Side-chain changes in a minibinder against a bacterial glutaredoxin family protein

The target, a glutaredoxin family protein: MAEVIVYSADWCGDCVRAKNFLREHNIPFEERNIMMDAKLAEEVVQYNIEAGLGPKRRIPIILHQGNILSEPSNDELAEEFGIRL

The starting design, a 92-residue minibinder: SILGLSREEFIEKAKELLRERLTPDTTDEEIKEILRDVASELAKREIEFDADKISGAIDLYQQPDGRERAINNLAHGIEWHVVQYLDELANN

The site comprised the target's loop residue W11, nearby D14, a helical patch including I34 and M35, and a loop bearing K56 and R57. The binder approached mainly through its third and fourth helices. No binding measurements lie behind this account; every structure and outcome is a prediction. Each step altered the template, the best design up to that point, and was compared with it.

1. E48D scored above the starting design and became the template. Neither glutamate nor the shorter aspartate made lasting contact with the target from this binder loop, so the contacts did not explain the gain.

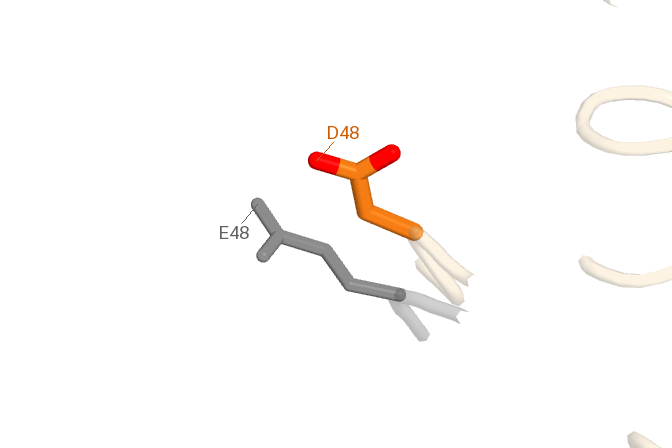
E48D, with no target residue near enough to draw; close-ups show old side chains in gray, new ones in orange and target residues in blue. Here and below, any dashes link polar atoms that lie close in one sampled model; the description keeps to bonds found in a majority of the models.

2. I54M scored above the template and was carried forward. Both residues lay against target W11 from helix 3. Methionine, unbranched and flexible, may have fitted the indole ring more closely than the β-branched isoleucine.

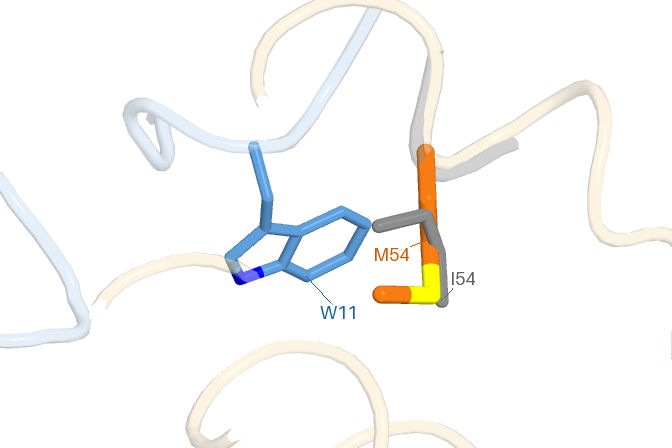
I54M beside target W11.

3. K44G scored level with the template and was not kept. This binder loop position had no persistent contact with the target, with or without its side chain.

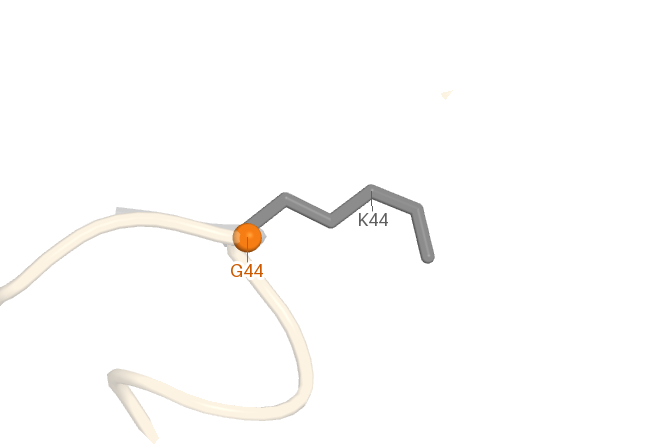
K44G, with no target residue within drawing range.

4. G77K fell far below the template. The glycine, in helix 4, had only grazed target W11, and with lysine no binding arrangement could be predicted reliably. The glycine probably left room that the tryptophan needed.

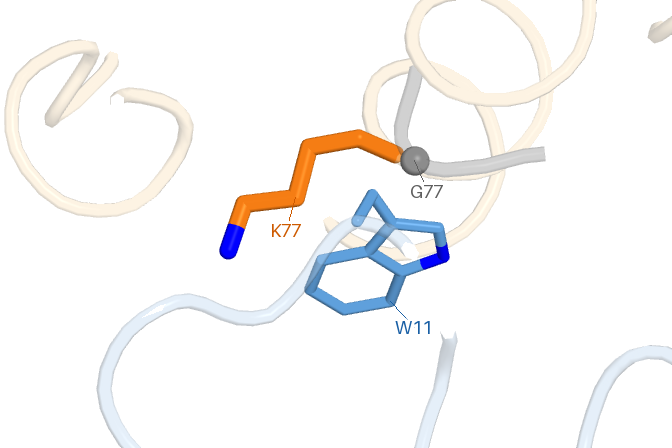
G77K and target W11.

5. M54L+H76E scored below the template. Leucine still met target W11 and glutamate still met target M35, but binder R7 lost its hydrogen bond to the M35 backbone. New polar contacts with target K56 and R57 did not compensate. Either a branched side chain at W11 or a charge beside the nonpolar M35 could have been responsible.

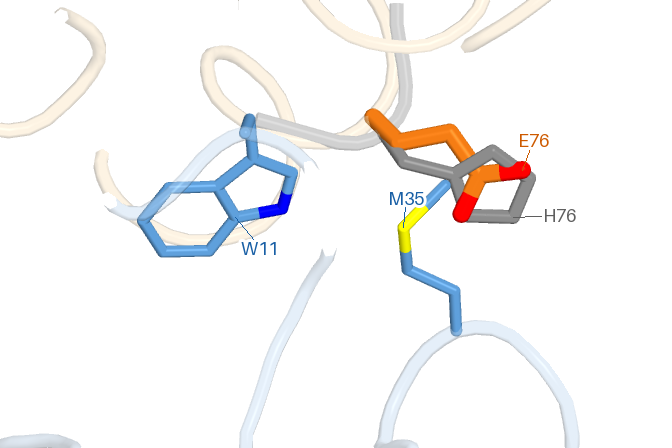
H76E with target W11 and M35.

6. V83A made no appreciable difference to the score, and the template stood. Alanine in helix 4 touched target R57 as valine had, while binder D87 and E88 gained salt bridges to target R57 and K56, respectively. Valine's extra bulk appeared dispensable.

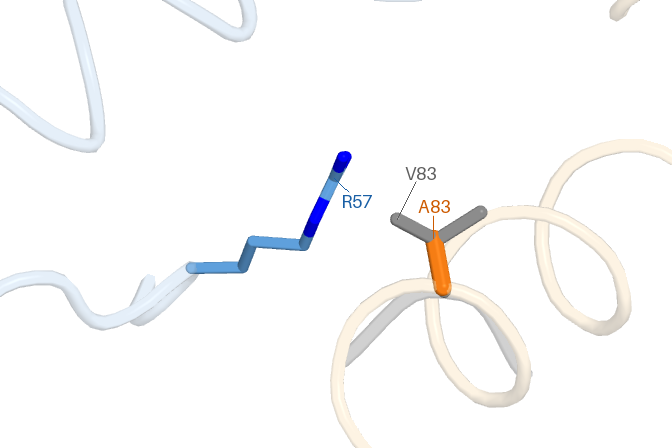
V83A next to target R57.

7. With G56L, the score dropped far below the template's. The glycine, in helix 3, had formed a backbone hydrogen bond with target W11. Leucine instead leaned on target G13 and V16, and that bond vanished, along with backbone bonds from binder K53 to G13 and binder A57 to W11. The nonpolar side chain seemed to disrupt the close pairing of the two backbones.

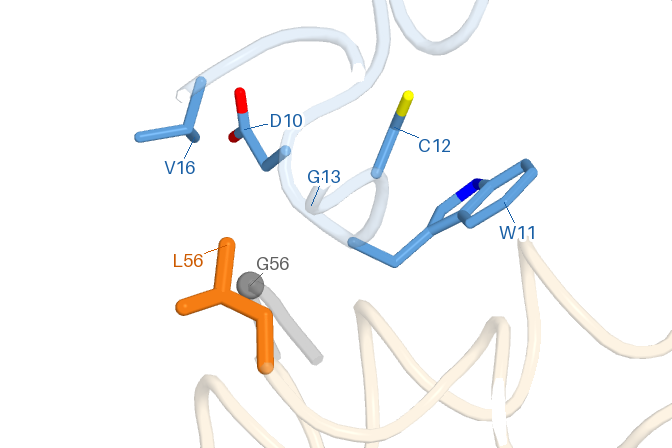
G56L among target D10, W11, C12, G13 and V16.

8. A57L+N73A also scored far below the template. Binder A57 had both rested against target W11 and bonded to its backbone; leucine touched target D10 and W11 but lacked the bond. In helix 4, alanine at 73 kept asparagine's contact with target M35 and gave up that with W11. Crowding at 57 was a plausible cause, although the mutations were not separated here.

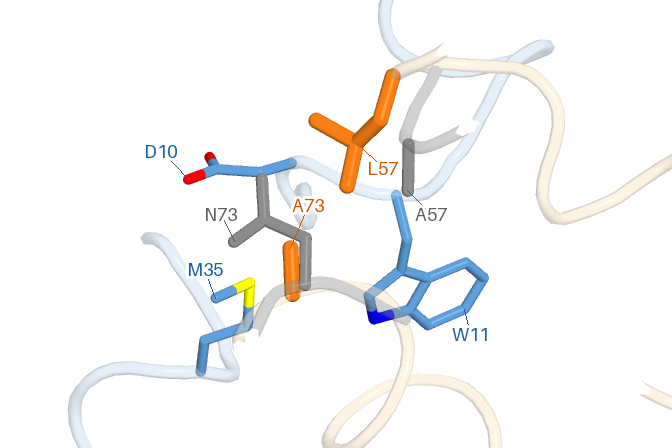
A57L+N73A with target D10, W11 and M35.

9. R7K+H76F scored on a par with the template and was set aside. In helix 1, arginine had bonded to the backbone of target M35 and touched target A38, whereas lysine merely brushed I34 and A38. Phenylalanine replaced histidine against M35, a reasonable pairing of ring and thioether. Both mutations may have been harmless, or their effects may have cancelled.

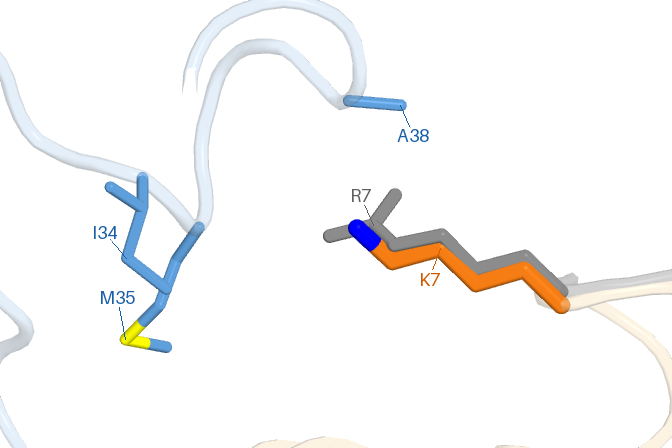
R7K near target I34, M35 and A38.

10. G77L came in far below the template. Leucine made fuller contact with target W11 than glycine had, but binder M54 lost its own contact with that residue, and binder K53 its backbone bond to target G13. Since charged and nonpolar replacements had both fared badly, lack of space was the likely problem.

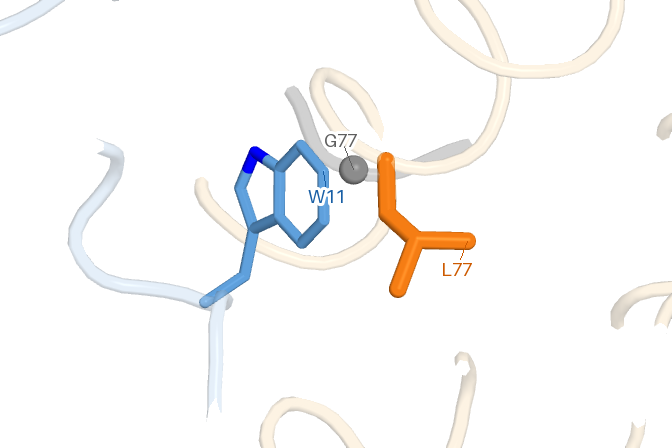
G77L against target W11.

11. A57M scored far below the template. Like leucine in step 8, methionine touched target D10 and W11 but forfeited alanine's backbone hydrogen bond to W11. This time the mutation stood alone, suggesting that even a flexible side chain held the backbones apart if it was too large.

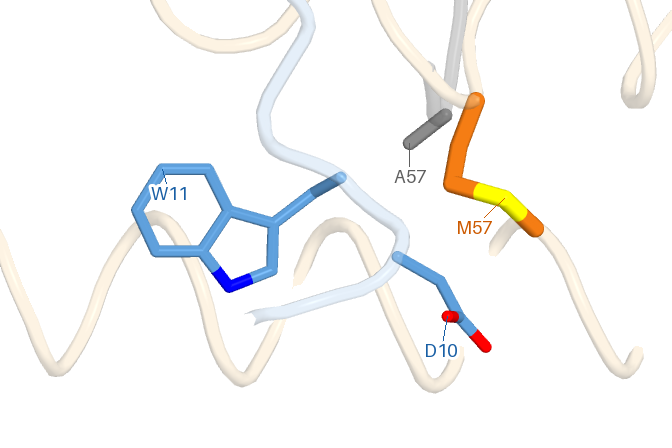
A57M beside target D10 and W11.

12. R7F+S55F gave a score far below the template's. Phenylalanine at 7 could not reproduce arginine's hydrogen bond to target M35 and made no stable contact. In helix 3, serine 55 had skimmed target W11 and G13; its replacement pressed on G13, and binder A57 lost its backbone bond to W11. The ring may have been too bulky there, but either mutation could have contributed.

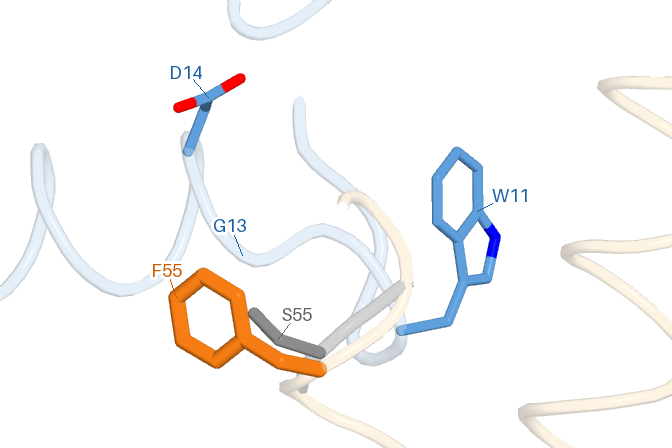
S55F with target W11, G13 and D14.

13. G56N+E88D scored above the template and replaced it. Asparagine preserved the backbone bond to target W11, added a hydrogen bond to the backbone of target D10, and nestled against W11 and V16. Unlike the similarly sized leucine, it offered an amide to the loop's polar backbone. In helix 4, aspartate formed a salt bridge with target K56, which glutamate had touched only lightly in the template. Binder Q84 also gained contact with K56 and a bond to the target R57 backbone. Neither mutation could be credited alone.

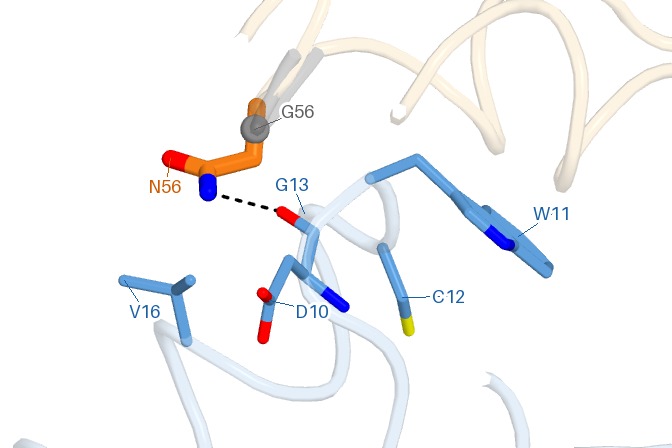
G56N among target D10, W11, C12, G13 and V16.

14. Q84K left the score about where it was and was not adopted. Lysine, in helix 4, still lay along target R57 but lost glutamine's bond to that backbone and its contact with target K56. Backbone bonds involving binder A57 and W80 also disappeared. A new salt bridge between binder D87 and target R57 may have offset these losses.

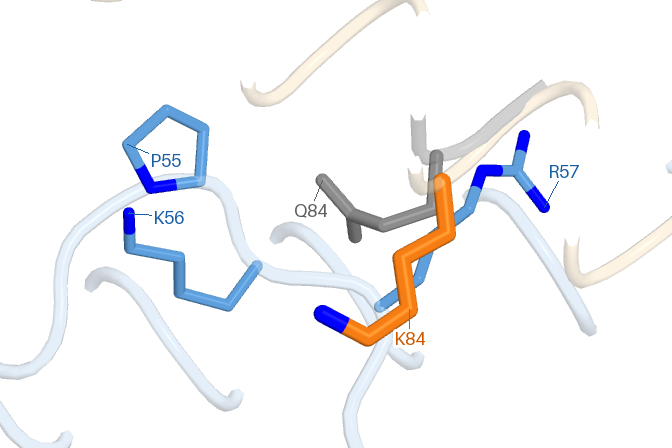
Q84K with target P55, K56 and R57.

15. M54L+A57R scored far below the template. Leucine stayed against target W11, but arginine kept neither alanine's contact with it nor the backbone bond. Binder N56 also lost its backbone bond to W11 and its contact with target V16. This fitted the apparent size limit at 57, though M54L may have added to the decline.

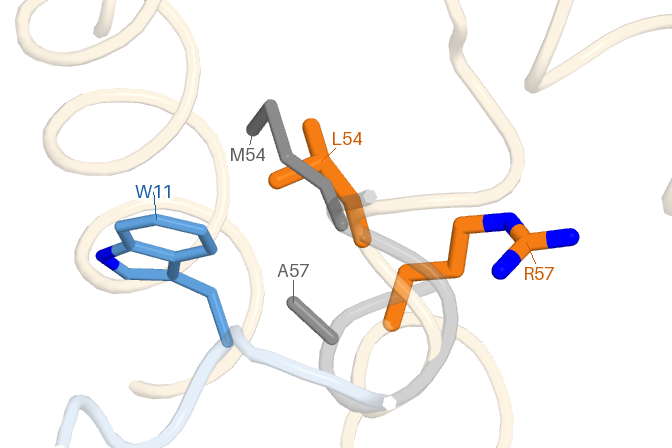
M54L+A57R around target W11.

16. G77F+W80V ended far below the template. Binder W80 had spanned target W11, I34, A41, V44, R57 and I59 and bonded to the R57 backbone; valine reached only W11 and R57. Phenylalanine at 77 met W11, while binder M54 lost contact with it, as in step 10. Emptying a largely hydrophobic pocket and crowding W11 could each have been costly.

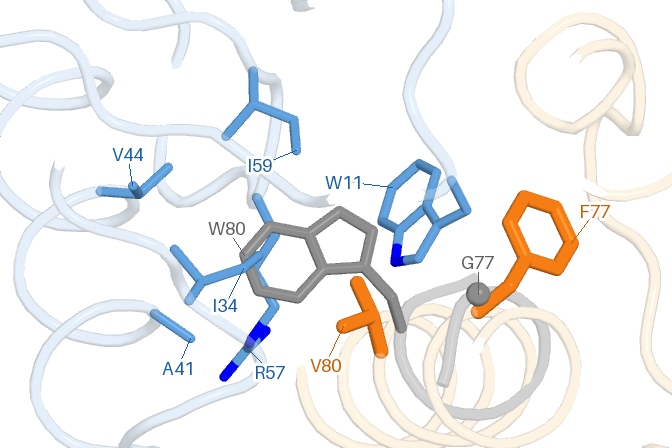
G77F+W80V with target W11, I34, A41, V44, R57 and I59.

17. N72D+N73W scored much the same as the template, which was retained. In helix 4, position 72 remained at the fringe of target M35. Tryptophan at 73 turned asparagine's glancing contacts with target D10, W11 and M35 into firmer ones. There was apparently room for a ring, but the added contact brought the pair no net gain.

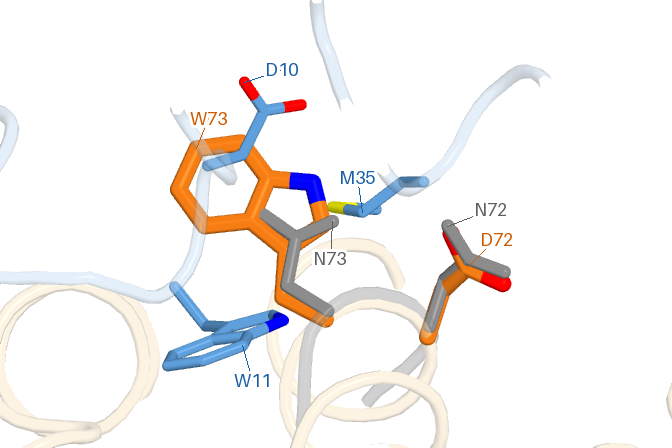
N72D+N73W near target D10, W11 and M35.

18. M54Y scored far below the template. Tyrosine still lay against target W11, but binder N56 lost both its side-on contact and its backbone bond with that residue. The rigid ring probably disturbed a fit that methionine could accommodate.

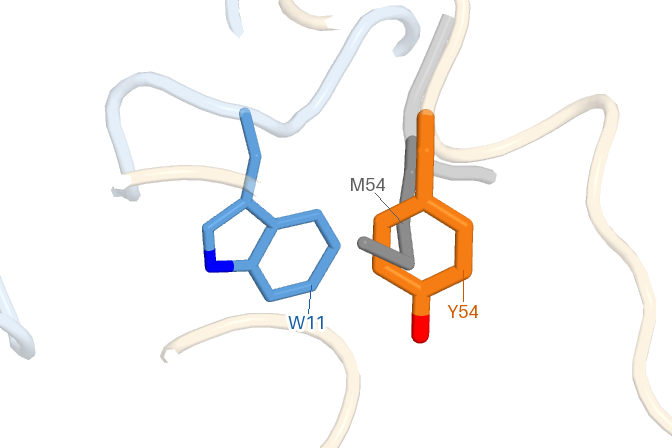
M54Y beside target W11.

The best design, from step 13, carried E48D+I54M+G56N+E88D. It scored far above the starting design, and its interface was predicted with confidence.

Its sequence: SILGLSREEFIEKAKELLRERLTPDTTDEEIKEILRDVASELAKREIDFDADKMSNAIDLYQQPDGRERAINNLAHGIEWHVVQYLDDLANN

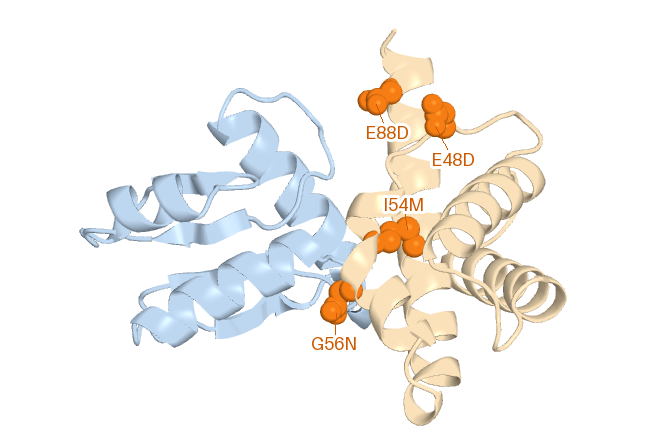
The final complex, with the target in pale blue, the binder in pale orange and side chains that differ from the start as orange spheres.

The predictions favored a binder that enclosed target W11 without crowding it. Binder M54, N56, A57, W80 and H81 surrounded that residue, with flexible methionine preferred at 54, small alanine at 57 and glycine leaving space at 77. Asparagine at 56, introduced together with D88, suited the backbone of target D10 and W11. A large aromatic side chain at 80 covered the hydrophobic patch of target I34, A41, V44 and I59, though it was never replaced on its own.

Around this core, the favored design matched charges, pairing binder K53 with target D14 and E71, and binder D88 with target K56. Aspartate was also preferred at binder position 48, for no evident reason, while positions 44, 72, 73, 83 and 84 tolerated the changes tried. The predictions argued against enlarging binder residues 57 or 77, against leucine at 56 or tyrosine at 54, and generally against bulk that cost backbone hydrogen bonds to target W11 and G13.